The target is a MarR family transcriptional regulator from Sphingomonadales. Its binding site is mostly helical, a stretch of aliphatic and aromatic side chains interspersed with charged and polar ones.

Target sequence: MNGDRLDQWTDKLVRYVRSGLPDLTNRQMAMVLLIYRTDGPHTVRGMAKVLAVTKPVVTRALTTLCKLGLARREIDTADRRSLYIRPTEAGTAFLRDLDSMTSPLPNGGSARLAIGSDGKSRS

The starting design is a helical minibinder of 68 residues: QSISEEEIALEIIRAIASGEPNASPILEAIEKRIRRRYGDGAEAERIIARIKNNPAMLYYFILVDLRQ

Binder helix 1 lies against target A30, L33 and L34, helices 2 and 3 follow the target helix from L6 to R18, and helix 4 reaches target W9, L13, Y16 and L98. All structures and effects on binding described here come from computational prediction, not laboratory measurement.

## Round 1: positions 30 and 67

I30->V together with R67->D: the prediction is a far worse binder. In helix 2, valine still meets target T10 and L13, while position 67 in helix 4 has no stable target contact in either form. The contacts do not explain the loss, and neither edit can be blamed alone.

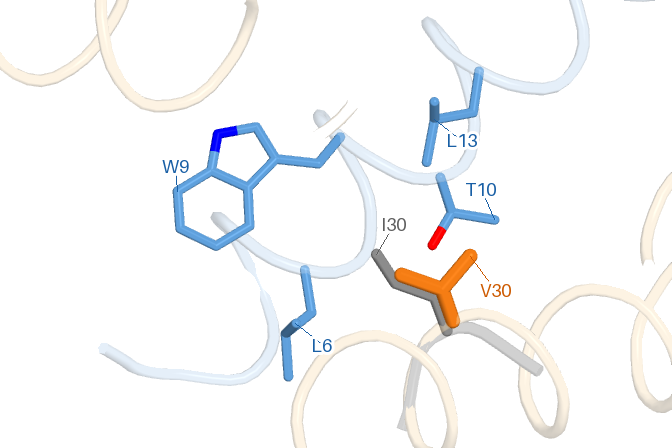
I30->V beside target L6, W9, T10 and L13, with the old side chain gray, the new one orange and target residues blue. The close-ups each come from a single predicted structure, whose polar contacts are dashed; the text goes by what most predictions agree on, which may be fewer bonds.

## Round 2: position 23

Introduce A23->V and predicted binding improves, making this the working design. Neither alanine nor valine at this helix 2 position holds a contact with the target. Any benefit is presumably indirect, perhaps through the binder's own packing.

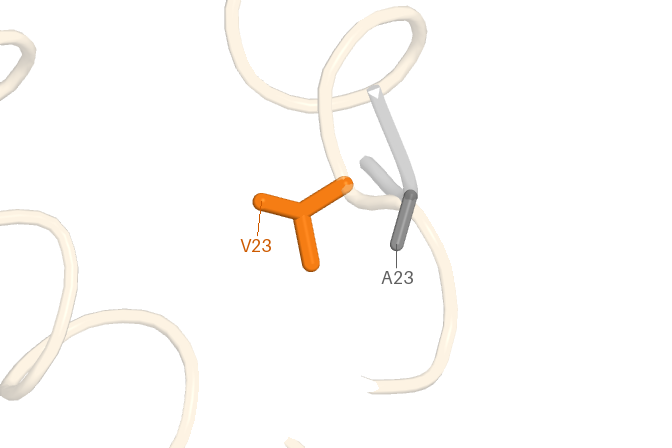
A23->V, with the old binder laid onto the new pose and no target residue near enough to draw.

## Round 3: position 57

The edit under evaluation is M57->T, and the result is modelled as a tighter binder than the working design. In helix 4, methionine touches target Y16, L24, M29 and L98. The shorter threonine rests against target L13 and Y16 and hydrogen-bonds to Y16. A compact side chain may fit this spot more easily, and the edit is carried forward.

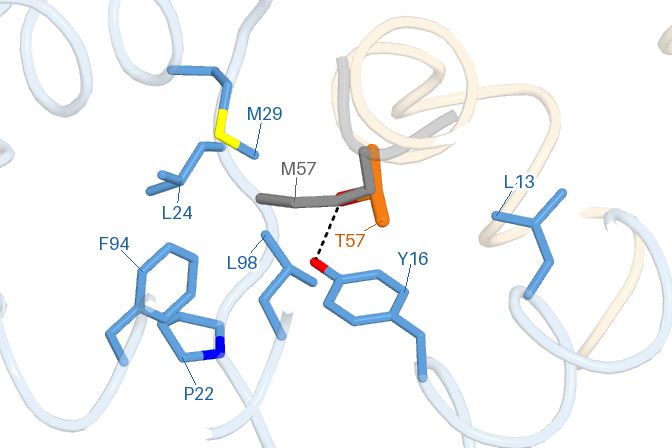
M57->T among target L13, Y16, L24, M29 and L98.

## Round 4: position 60

Once Y60->R is made, the predicted interaction is severely undermined. The helix 4 tyrosine lies against target L33 and L98 and hydrogen-bonds to D99. Arginine keeps L33 and forms a salt bridge with D99, but it leaves L98 and brings positive charge near target R37. The ion pair apparently cannot replace the ring's packing.

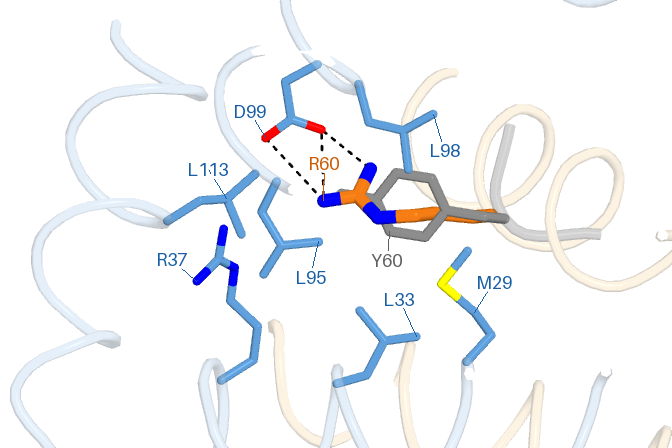
Y60->R with target L33, R37, L98 and D99.

## Round 5: position 10

L10->D: probably a much worse binder, according to the model. Leucine in helix 1 leans on target T38, whereas aspartate finds no lasting partner. Hydrogen bonds from binder I16 to target N26 and from binder N54 to target D23 also disappear. A carboxylate is costly to strip of water and may be ill suited to this packing role.

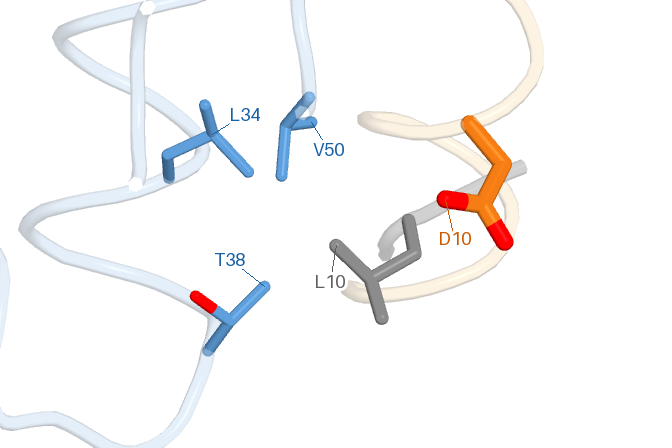
L10->D near target L34, T38 and V50.

## Round 6: position 66

Introduce L66->A and computed binding hardly shifts. Both side chains only graze target R5 from helix 4, which suggests that leucine's bulk adds little at this edge of the interface. The working design keeps L66.

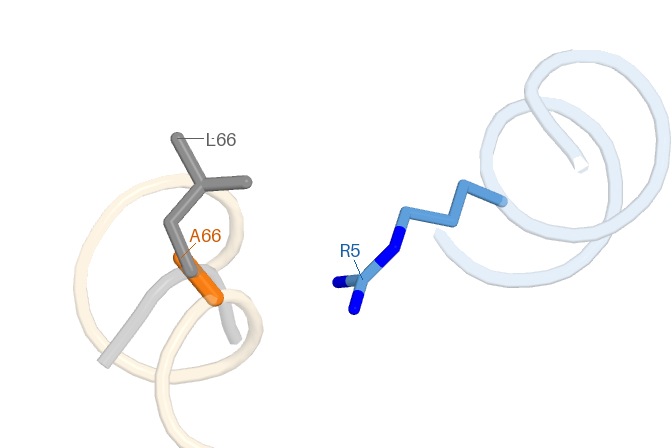
L66->A beside target R5.

## Round 7: position 13

Under evaluation is I13->L, which is predicted to bind more loosely than the working design. Both isomers contact target A30, L33 and L34 from helix 1, so the contacts offer no clear cause. Isoleucine's branching may match this nonpolar patch more closely.

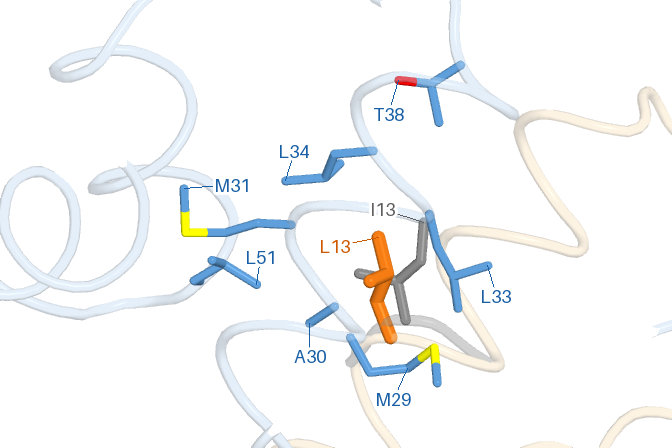
I13->L against target A30, L33 and L34.

## Round 8: position 62

Once I62->E is made, the modelled interaction is greatly weakened. Glutamate still lies against target W9, as the helix 4 isoleucine does, while the backbone of binder I16 loses its hydrogen bond to target N26. The likely cost is a charge placed where the indole ring had a hydrophobic partner.

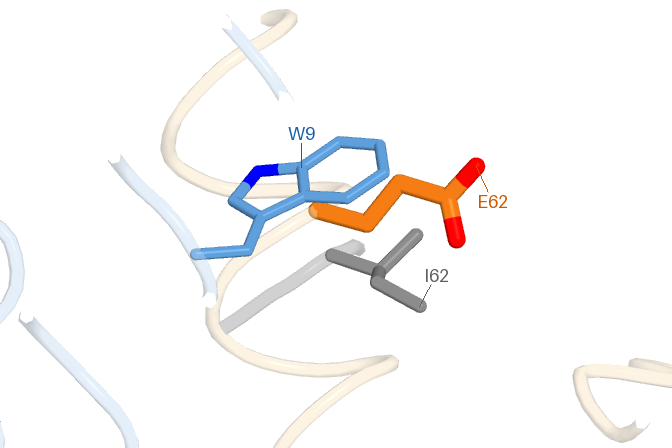
I62->E beside target W9.

## Round 9: position 57

T57->A: a neutral change, by prediction. Alanine still touches target Y16, but gives up the hydrogen bond to it and the contact with target L13. This suggests that threonine's advantage over methionine owes more to small size than to its hydroxyl. The working design retains T57.

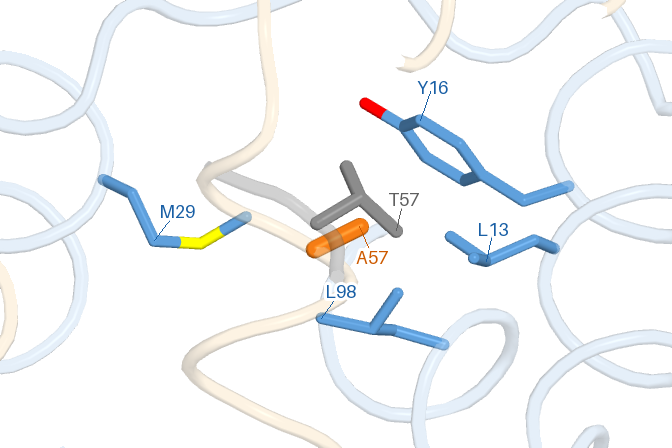
T57->A with target L13, Y16, M29 and L98.

## Round 10: positions 14 and 61

Introduce R14->F with F61->L and predicted binding declines steeply. In helix 1, phenylalanine settles on target V50, which arginine only brushes. In helix 4, leucine keeps target K12, L13 and T102 but no longer reaches L98 or M101. That shorter reach is a plausible cause, though the paired edits cannot be separated.

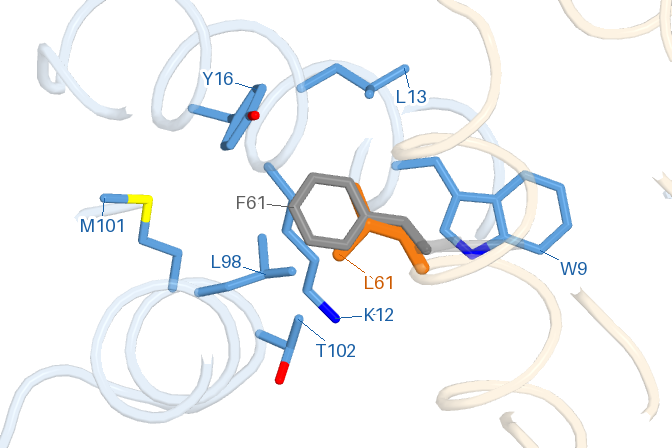
F61->L among target K12, L13, L98, M101 and T102.

## Round 11: positions 50 and 66

The pair under evaluation is R50->Y and L66->F, and the computed result is a far looser binder. Arginine in helix 3 forms a salt bridge with target D23 and hydrogen-bonds to the backbone of target V17 and L21. Tyrosine trades these for contact with target Y16 and a hydrogen bond to the L24 backbone. Phenylalanine at 66 presses on target R5 and W9, where leucine merely skims R5. The new packing may not repay arginine's polar bonds, but either edit could be responsible.

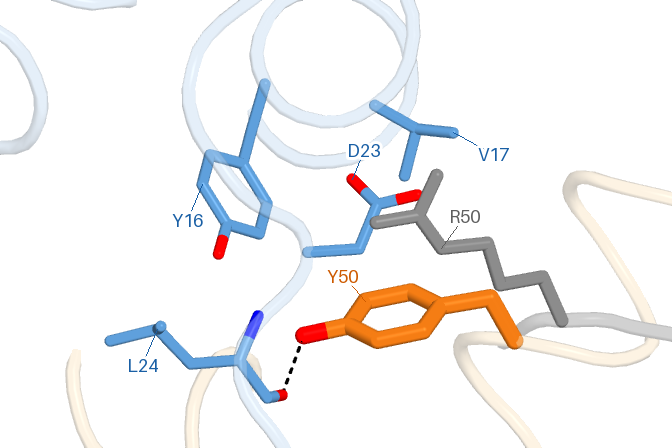
R50->Y with target Y16, V17, D23 and L24, the old binder laid onto the new pose.

## Round 12: position 60

Once Y60->M is made, the interaction is expected to be much weaker. Methionine keeps target L98 but loses L33 and the hydrogen bond to D99. Since this neutral replacement also fares badly, charge repulsion is unlikely to be the whole story for arginine. The site seems to favor a rigid ring with a polar tip.

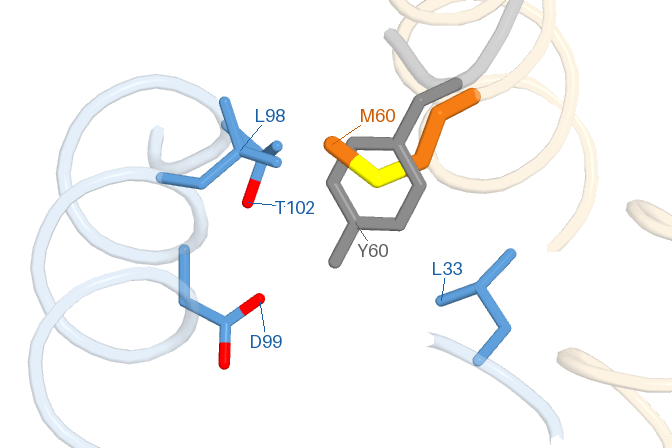
Y60->M with target L33, L98, D99 and T102.

## Round 13: position 61

F61->A: a far poorer binder is the prediction. Phenylalanine spans target K12, L13, L98, M101 and T102, and alanine retains only T102. Made alone, this edit points to the value of a large side chain here, probably because it fills the space between separate stretches of the target chain.

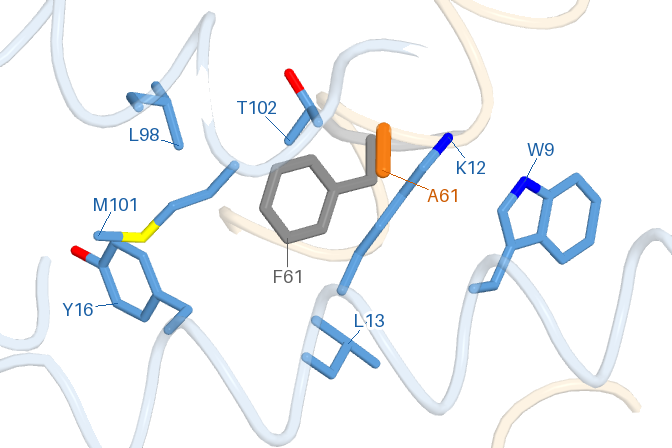
F61->A among target K12, L13, L98, M101 and T102.

## Round 14: positions 13 and 68

Introduce I13->V with Q68->F and modelled binding declines. Valine keeps target A30, L33 and L34, and the binder's terminal residue has no persistent target contact before or after. Elsewhere, binder N54 and T57 lose their hydrogen bonds to target D23 and Y16. A preference for isoleucine's shape would agree with round 7, although valine's effect is not isolated.

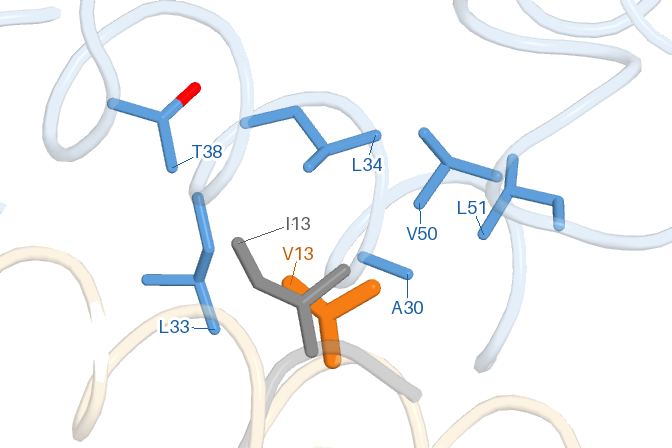
I13->V against target A30, L33 and L34.

## Round 15: positions 59 and 61

Under evaluation are Y59->R and F61->Y, which together give a tighter predicted binder, and both enter the working design. In helix 4, arginine hydrogen-bonds to target N26, where tyrosine simply rested. The new Y61 keeps the ring against target K12, L13, L98 and M101, loses T102 and adds a hydrogen bond to the L98 backbone. Meanwhile, the backbones of binder I16 and A56 lose their bonds to target N26. Either new hydrogen bond could account for the gain.

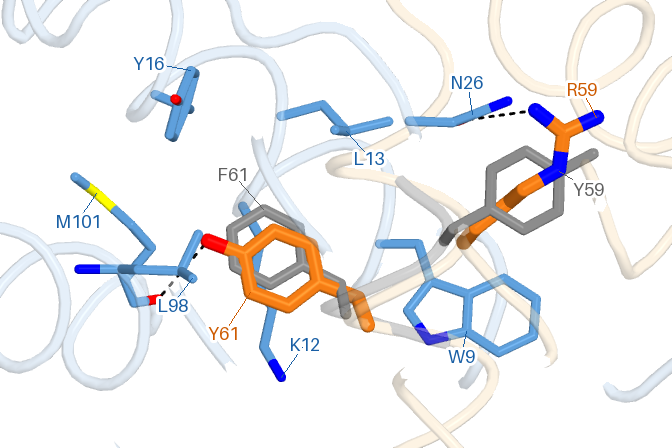
F61->Y and Y59->R with target K12, L13, N26, L98 and M101.

## Round 16: position 47

Once I47->N is made, the predicted interaction deteriorates sharply. Isoleucine in helix 3 covers target V14 and V17. The variant cannot be placed reliably on the target, so its contacts are unknown, but a polar amide is plausibly a poor partner for these valines.

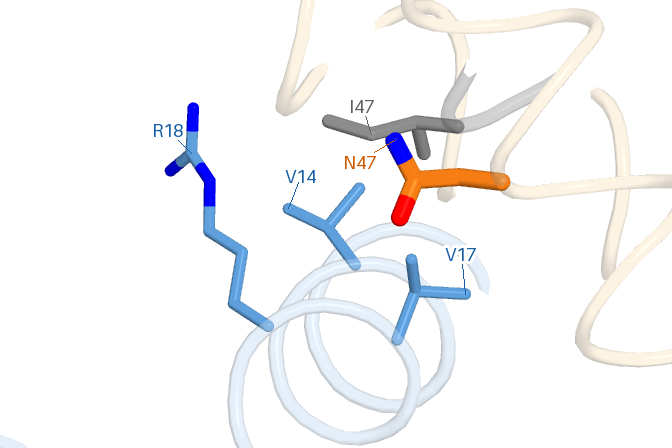
I47->N near target V14, V17 and R18, the variant laid onto the earlier design's pose.

## What the target favors

The best design is that of round 15, carrying A23->V, M57->T, Y59->R and F61->Y. It is predicted to bind far better than the starting design, with a confidently modelled interface.

Final sequence: QSISEEEIALEIIRAIASGEPNVSPILEAIEKRIRRRYGDGAEAERIIARIKNNPATLRYYILVDLRQ

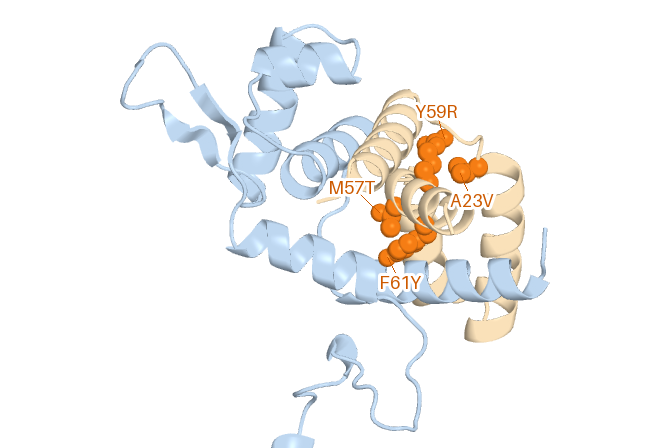
The final complex, with the target pale blue, the binder pale orange and side chains that differ from the start as orange spheres.

The predictions favor a binder whose helix 4 presents aromatic rings at 60 and 61: tyrosine against target L33, L98 and D99, and tyrosine or phenylalanine between target L13 and L98. Beside them, binder position 57 does best with a small residue, threonine or alanine. Hydrophobic side chains are preferred at binder 10, 47 and 62, facing target T38, V14 with V17, and W9 respectively, and isoleucine fares better than leucine at 13. Valine at 23 is favored despite lying off the interface, while position 66 tolerates alanine.

Support for binder I30, for R50 beside target D23 and for R59 beside target N26 is less certain, since it comes from paired edits. The clearest things to avoid, by prediction, are removing either ring at 60 or 61 and placing charged or polar side chains at 10, 47 or 62.